# Side-chain replacements in a minibinder against ATG10

The target is the ubiquitin-like-conjugating enzyme ATG10 from Elateroidea, or possibly one domain of it.

Target sequence: MDSTNVSISWDSFLKAINDMKMLSDSINDDWLLNEHSAGVYLSKKLVKSVSARLFALEECDNDGGDNDVLITYEYHVVYNASYGCPVLCFNAWKTDGSLLTIEECWKQFNFANADYKYNTLTQMEHPLLMRPFITLHPCKTSELIGTLMKSNNLVVSWLSAVGPVVGLDVSSCYASLTL

Starting binder sequence: MSLMKESLLNFIKFLRILAEKIMKKKPTEELKELLKEIDEIEKEVKNDEDEALDYIFYFWFILFLLFSIYKEQQ

Modelled complex:
């Protein structure tokens, strides 16, 4: 018997995100199911208050970051057919509409070790929208999915495990979908 | 509280709820010990000023154990 890489079918992904959306509606968790000609994906917007110091590339003065700014994050859970796995990607922007750079995101999520920041977040083209998104590096996704194959909702299980890395909280209400 | 710390604490809550649901269906000493471990880790995260990715990998291992226990009961 040949060894095979673990992957998720489109049908399994679609069922998983539909179940997540149904629960999201019942608990008002603001996940949106988006239909696109090439597929379907989940999205969620969050607004967070972060320190203004995170937007300086050079050493800042000593005023201690007494100003907070609001950053809007839009997270997407999308199927990558080439790898047969879900992908977590996002963009973030300031109130003036400008996008955060990947460097600003590395600072925000406290990737102090250079090796981790380059191996954790990368800029990739969104599989459906064909625009650049900051993407959680997929190198461990297949391995993680393999350890979670016993879950009844692989998307929820995977997302709960990887979302914290980029500030995306998965409500404990979703845990029931995985049993 | 930083974004990473908030997210770690939320993940701990997710793990606790999952463990409790499995325990309610079939209580075992293994699950009781795992719940105690989850409680101890929560205290460490709350008291730790560092936001180390090492907690994430440990939580992934706990998630794996929970699903392994659950499927053995099926």
């Amino acid at each position: 018997m040949d060894s095979t890489n673990v992957s998720i079918s489109w049908d399994s992904f679609l069922k998983a995100i539909n179940d997540m959306k149904m629960l999201s509606d019942s608990i008002n968790d603001d996940w949106l199911l988006n239909e696109h000609s090439a597929g379907v994906y989940l999205s969620k917007k969050l607004v967070k208050s972060v320190s203004a110091r995170l937007f300086a590339l050079e050493e800042c003065d000593n005023d201690g970051g007494d100003n907070d700014v609001l950053i809007t994050y839009e997270y997407h859970v999308v199927y990558n057919a080439s790898y047969g796995c879900p992908v977590l990607c996002f963009n973030a922007w300031k109130t003036d509409g400008s996008l955060l750079t990947i460097e600003e995101c590395w600072k925000q999520f406290n990737f102090a070790n250079a090796d981790y920041k380059y191996n954790t977040l990368t800029q990739m083209e969104h599989p459906l929208l064909m625009r650049p998104f900051i993407t959680l590096h997929p190198c461990k996704t297949s391995e993680l999915i393999g350890t979670l194959m016993k879950s009844n909702n692989l998307v929820v299980s995977w997302l709960s495990a990887v979302g914290p890395v980029v500030g995306l909280d998965v409500s404990s209400c979703y845990a029931s979908l995985t049993l | 509280m930083s974004l990473m710390k908030e997210s770690l604490l939320n993940f701990i809550k997710f793990l606790r709820i999952l463990a409790e649901k499995i325990m309610k269906k079939k209580p075992t000493e293994e699950l009781k010990e795992l719940l105690k471990e989850i409680d101890e880790i929560e205290k460490e995260v709350k008291n730790d000023e560092d936001e180390a990715l090492d907690y994430i990998f440990y939580f992934w291992f706990i998630l794996f154990l929970l699903f392994s226990i659950y499927k053995e009961q099926q």

All structures and binding effects here are model predictions, and experiments might show otherwise.

## 1. I22L and E51Q

Binder Ile22, in helix 1, lay against target Leu179, while Glu51, in a binder loop, had no regular partner on the target. The predicted affinity of this mutant was compromised, and the starting design remained the running best. No reliable binding pose emerged. Leucine's different branching may have fitted Leu179 less well, though the lost charge at position 51 could also have mattered.

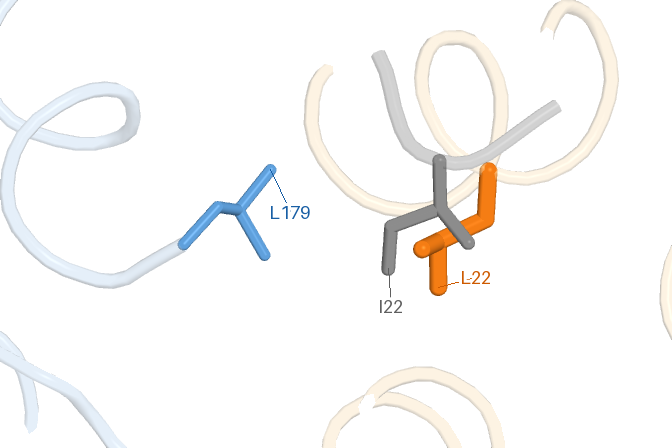
I22L beside target Leu179, with the old side chain in gray, the new one in orange and target residues in blue. Here and below, any dashes link polar atoms that lie close in one sampled model; some don't hold up in repeat predictions, and the text doesn't count them.

## 2. S7H and K71V

Binder Ser7, in helix 1, touched target Pro164 and hydrogen-bonded to Asp169. Binder Lys71, in helix 3, hydrogen-bonded to target Asn152 and the Lys150 backbone. Predicted affinity fell sharply, and the mutant was discarded. Its placement on the target was uncertain. Histidine may have been too bulky for serine's site, and valine cannot form lysine's side-chain hydrogen bonds.

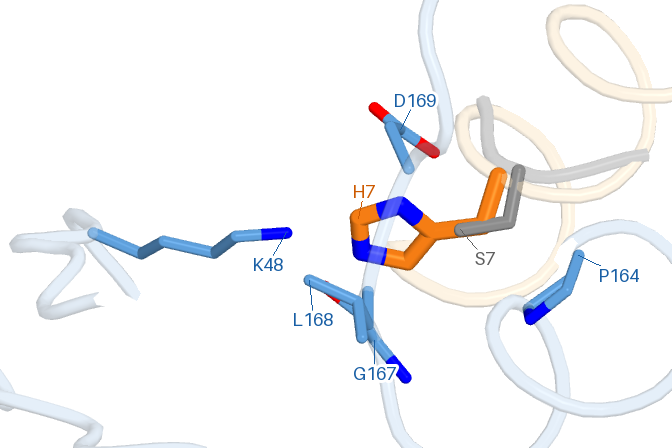
S7H near target Pro164, Gly167 and Asp169.

## 3. L3V and L53F

Binder Leu3, in helix 1, contacted target Lys48, Gln108 and Phe109, and binder Leu53, in helix 3, contacted target Phe111 and Tyr116. With both replacements, the mutant was predicted to bind much like the running best, which was retained. The shorter Val3 lost Gln108, while Phe53 traded Phe111 for target Val165. These positions may tolerate different hydrophobic shapes, or the effects may have cancelled.

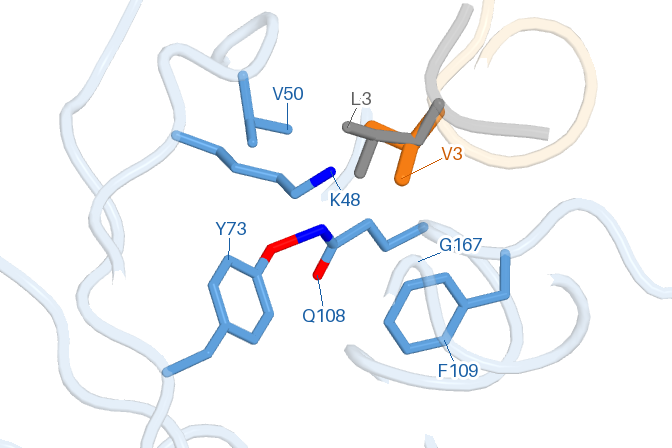
L3V among target Lys48, Gln108 and Phe109.

## 4. N10D and K13R

In binder helix 1, Asn10 rested on target Asp169 and hydrogen-bonded to the Val170 backbone, while Lys13 only grazed target Ser172. The pair was highly detrimental to predicted binding and was dropped. The complex could not be modelled reliably. Aspartate lacks asparagine's hydrogen-bond donor and would bring a negative charge beside Asp169, making N10D the likelier cause.

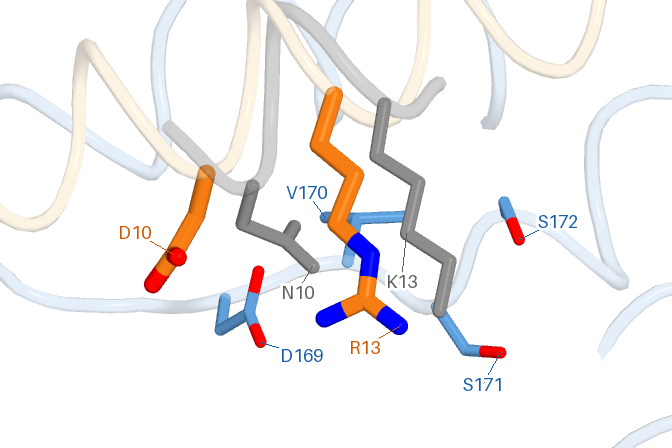
N10D and K13R along target Asp169, Val170 and Ser172.

## 5. F14H and L53M

Binder Phe14, in helix 1, nestled among target Val156, Ser160, Val170, Ser172, Tyr174 and Ala175. Binder Leu53 met target Phe111 and Tyr116. The predicted outcome was a large loss of affinity, so neither replacement was kept. No convincing pose was found. Since position 53 had already accepted another hydrophobic residue, the smaller, more polar histidine was the stronger suspect.

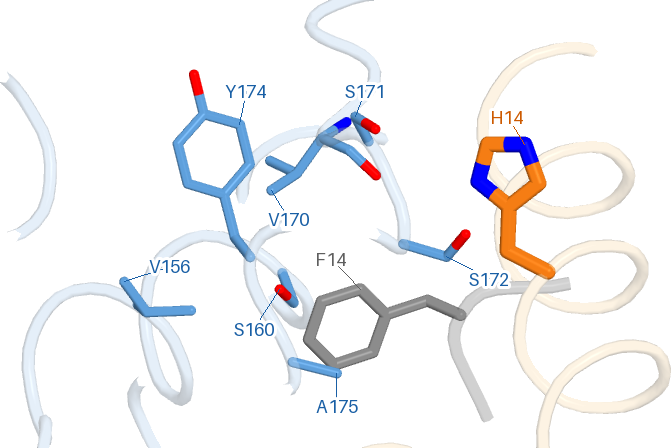
F14H surrounded by target Val156, Ser160, Val170 and Tyr174.

## 6. I17N and L18I

In binder helix 1, Ile17 touched target Ser172, and Leu18 bridged target Ala175 and Leu179. Modelled affinity was reduced, and the running best stood. Asn17 reached Ser172 and Ala175, but Ile18 lost Leu179. Elsewhere, binder Phe14 and Ile56 lost target Ser172 and Val165 respectively, and binder Glu51 gained a hydrogen bond to target Asn110. Poorer hydrophobic coverage near Leu179 may have outweighed the gains.

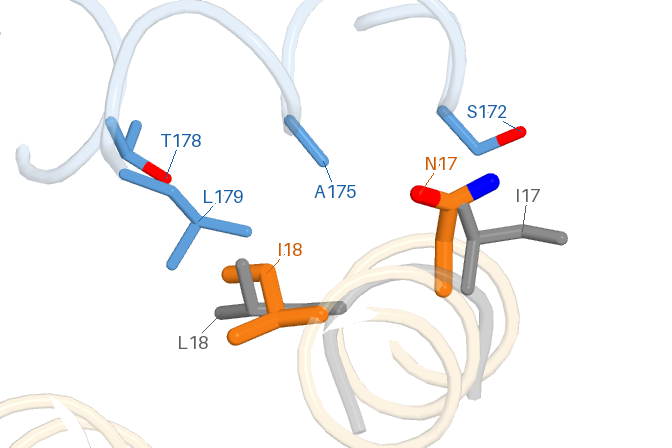
I17N and L18I facing target Ser172, Ala175 and Leu179.

## 7. K13P and L63M

Binder Lys13 brushed target Ser172, and binder Leu63, in helix 3, leaned on target Leu148. Predicted affinity dropped steeply, and the mutant was set aside. It had no dependable pose. Proline lacks the backbone hydrogen that a helix needs, so it probably distorted helix 1, obscuring any effect of methionine.

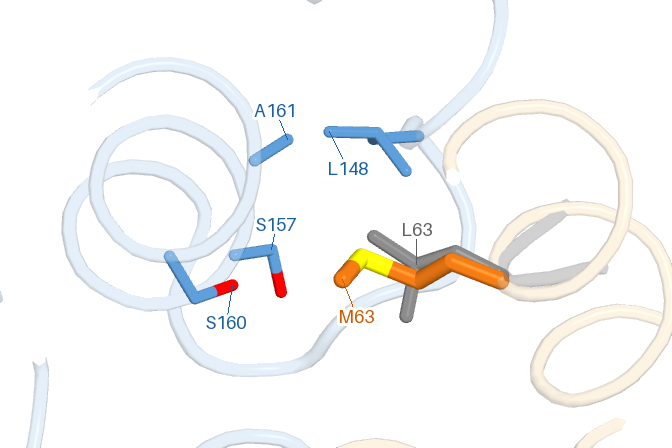
L63M near target Leu148, Ser157 and Ser160.

## 8. S7Q and N10Y

Binder Ser7 and Asn10 hydrogen-bonded to the same target loop, at Asp169 and the Val170 backbone respectively. Swapping in both replacements gave a far weaker binder in the model, which was not pursued. Its position on the target was unresolved. Both new side chains could form hydrogen bonds, but they were probably too large to do so this close to the loop.

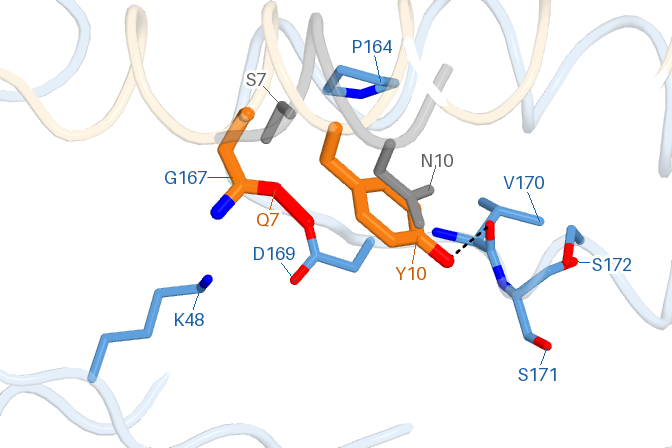
S7Q and N10Y beside target Pro164, Asp169 and Val170.

## 9. L18R and I22L

Binder Leu18 and Ile22 both lay against target Leu179, with Leu18 also touching Ala175. For predicted binding, the combination was very harmful and was rejected. No trustworthy pose resulted. The loss exceeded that of the earlier mutant containing I22L, suggesting that arginine's charge was poorly suited to this hydrophobic patch.

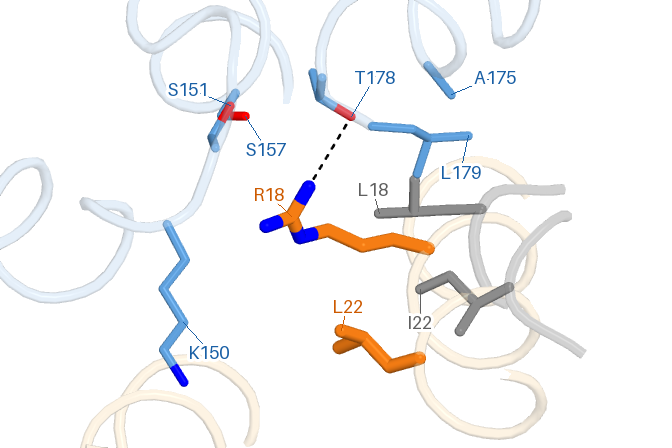
L18R and I22L near target Ala175, Thr178 and Leu179.

## 10. L18M and I22V

The same binder residues, Leu18 and Ile22, covered target Leu179 in the running best. The prediction was a major loss of affinity, and both original residues stayed. The binder could not be placed with certainty. Flexible methionine and shorter valine are both hydrophobic, so this patch seemed to depend on shape as well.

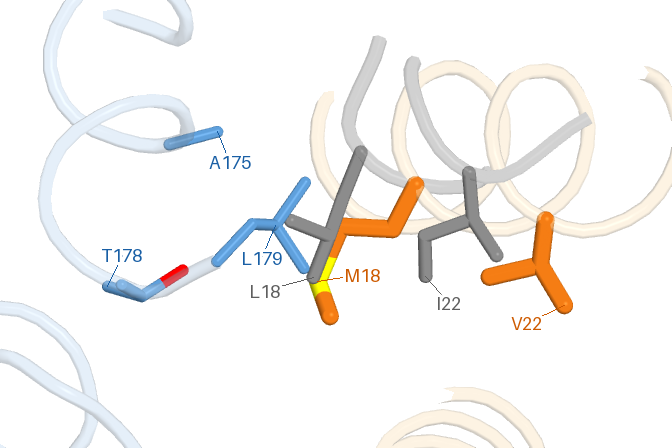
L18M and I22V around target Ala175 and Leu179.

## 11. S68D and Y70L

Near the end of binder helix 3, Ser68 skimmed target Lys150 and Tyr70 rested on target Leu179. Predicted affinity was impaired, leaving the running best unchanged. Without a reliable pose, there was no evidence that aspartate paired with Lys150. Leucine may also have covered Leu179 less well than the aromatic ring.

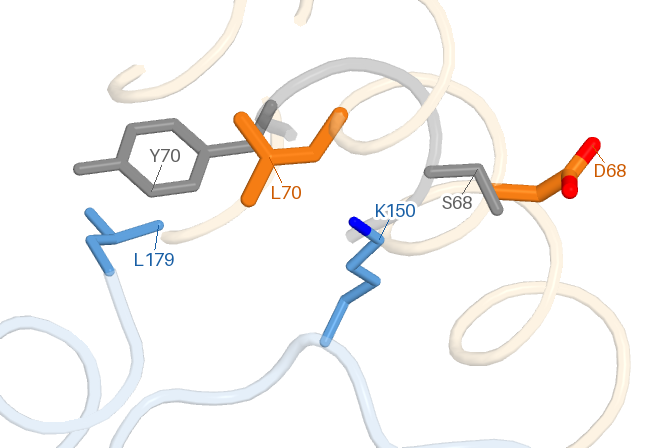
S68D and Y70L with target Lys150 and Leu179.

## 12. F14M and L18P

Binder Phe14 filled the site around target Val156, Val170 and Tyr174, and Leu18, a helical turn away, touched target Ala175 and Leu179. Computed affinity went down substantially, and the mutant was abandoned. No clear pose emerged. Proline probably disrupted helix 1, and methionine may have been a poor substitute for a broad, flat ring.

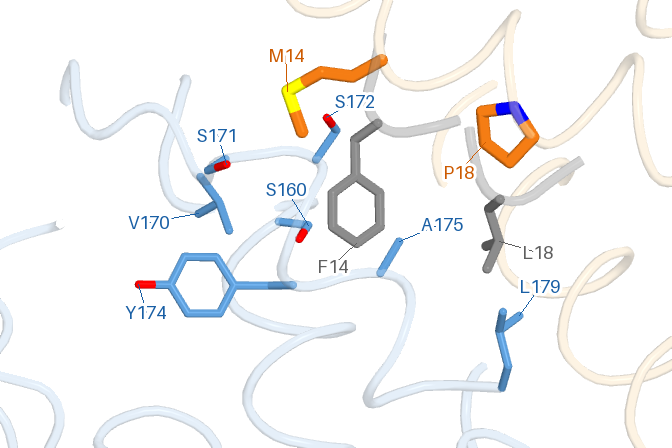
F14M and L18P beside target Val170, Tyr174, Ala175 and Leu179.

## 13. F64I and S68F

In binder helix 3, Phe64 contacted target Thr147, and Ser68 lay just within reach of target Lys150. The replacements yielded a weaker predicted binder and were not kept. Ile64 still touched Thr147, while Phe68 found no consistent partner. These contacts did little to explain the loss, though exposing a hydrophobic ring may have been costly.

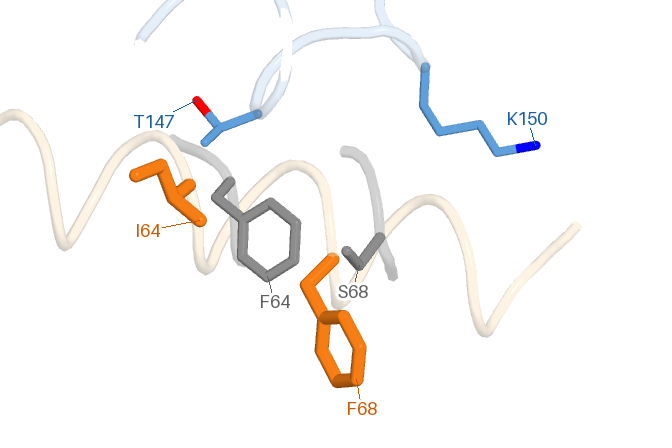
F64I and S68F near target Thr147 and Lys150.

## 14. F14Q and L53Q

Binder Phe14 sat against target Val156, Val170, Tyr174 and their neighbours, while binder Leu53 met the rings of target Phe111 and Tyr116. The pair was strongly detrimental to modelled binding and was discarded. The pose was again uncertain. Glutamine put a polar amide at each of these largely nonpolar sites, probably without enough hydrogen bonding to repay the loss of surrounding water.

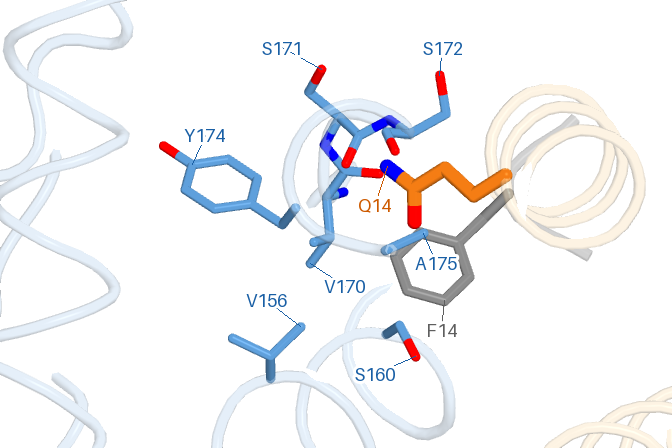
F14Q, overlaid on the earlier design's pose, among target Val156, Val170 and Tyr174.

## 15. L63Q and F67Y

In binder helix 3, Leu63 touched target Leu148, and Phe67 contacted target Leu148, Ser151, Ser157 and Thr178. The predicted outcome was a large gain of affinity, and this mutant became the running best.

Gln63 kept Leu148 and hydrogen-bonded to target Ser160 and the Ser157 backbone. Tyr67 retained the old ring's contacts, added target Lys150 and Leu179, and hydrogen-bonded to Ser157 and Thr178. Binder Ile56 lost target Val165. The gain probably came from giving the target's polar groups partners while preserving packing, although neither replacement was tested alone.

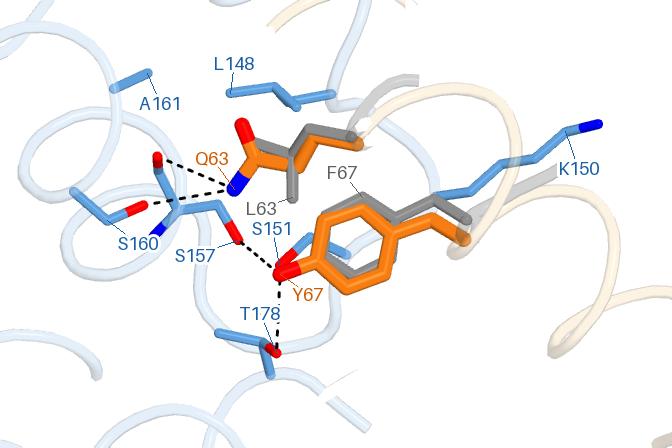
L63Q and F67Y facing target Leu148, Ser157, Ser160 and Thr178.

## 16. F14N and Y67D

Binder Phe14 still occupied its site by target Val156 and Tyr174, while binder Tyr67 lay on target Leu148 and hydrogen-bonded to Ser157 and Thr178. Predicted affinity was severely compromised, so both aromatic residues stayed. No credible pose was obtained. The short, polar replacements probably left both sites underfilled, with aspartate unlikely to reach tyrosine's partners.

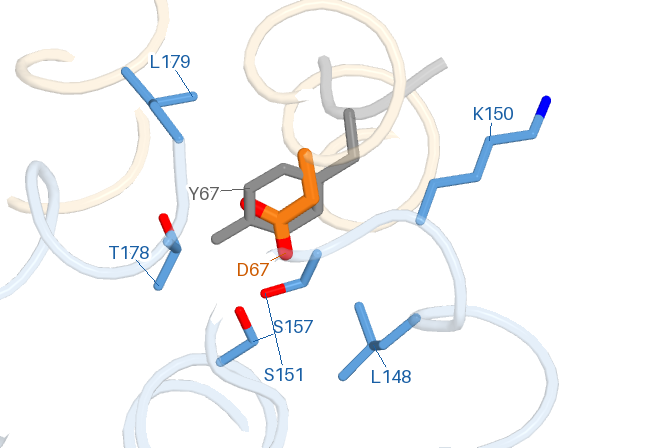
Y67D, overlaid on the earlier design's pose, near target Leu148, Ser157 and Thr178.

## 17. K32L and K71A

Binder Lys32, in helix 2, made no lasting contact with the target. Binder Lys71 now touched target Lys150 without its original hydrogen bonds. Predicted affinity went up, and both replacements joined the running best.

Leu32 also had no steady partner, Ala71 still touched Lys150, and binder Ser7 gained a hydrogen bond to the target Gly167 backbone. The local contacts did not explain the gain. Less repulsion from Lys150 or more stable binder helices may have contributed.

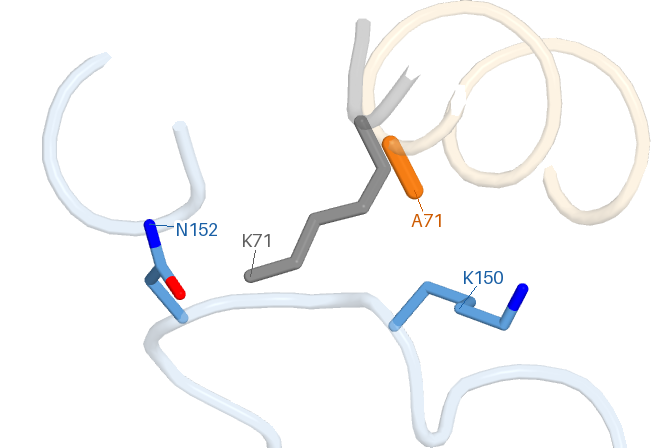
K71A beside target Lys150 and Asn152.

## 18. Y70F and A71L

Binder Tyr70 lay on target Leu179, and binder Ala71 on target Lys150. With these replacements, the mutant was predicted to bind more weakly than the running best and was dropped. Both contacts survived, and binder Ser68 even gained a hydrogen bond to Lys150, so the contacts left the loss unexplained. Either the missing hydroxyl or the added bulk could have been responsible.

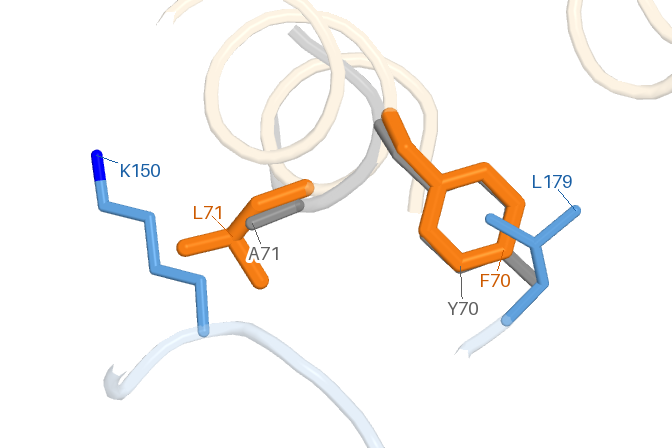
Y70F and A71L next to target Leu179 and Lys150.

## What this target wants from a binder

The best design overall carried K32L, L63Q, F67Y and K71A. It had a confidently modelled interface and was predicted to bind far better than the starting design.

Final binder sequence: MSLMKESLLNFIKFLRILAEKIMKKKPTEELLELLKEIDEIEKEVKNDEDEALDYIFYFWFIQFLLYSIYAEQQ

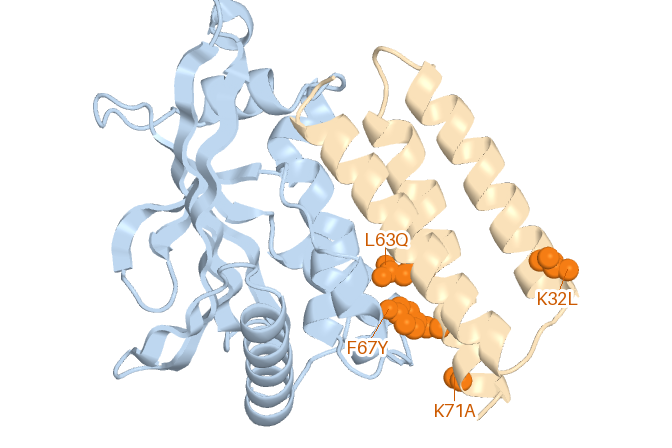
The final complex, with the target in pale blue, the binder in pale orange and side chains that differ from the start as orange spheres.

Binder helices 1 and 3 carry the interface. Because replacements came in pairs, preferences at single positions are inferences.

In helix 1, the predictions favor small, uncharged polar residues, Ser7 and Asn10, against the target loop around Asp169. They favor the large nonpolar ring of Phe14, and the particular shapes of Leu18 and Ile22 against target Leu179.

In helix 3, they favor side chains that both pack and hydrogen-bond: Gln63 and Tyr67, facing target Leu148, Ser157, Ser160 and Thr178. They also support keeping aromatic Phe64 and Tyr70, with a small alanine at 71. Binder positions 3 and 53 appear to allow some hydrophobic variation. Binder Phe11 and Trp60, both against target Ala161, belong to the modelled interface but were never varied.

The predictions argue against proline within helix 1, bulk at positions 7 and 10, negative charge beside target Asp169, and charged or polar residues at 14 and 18. Added polarity was favored where it found hydrogen-bond partners and kept the existing packing.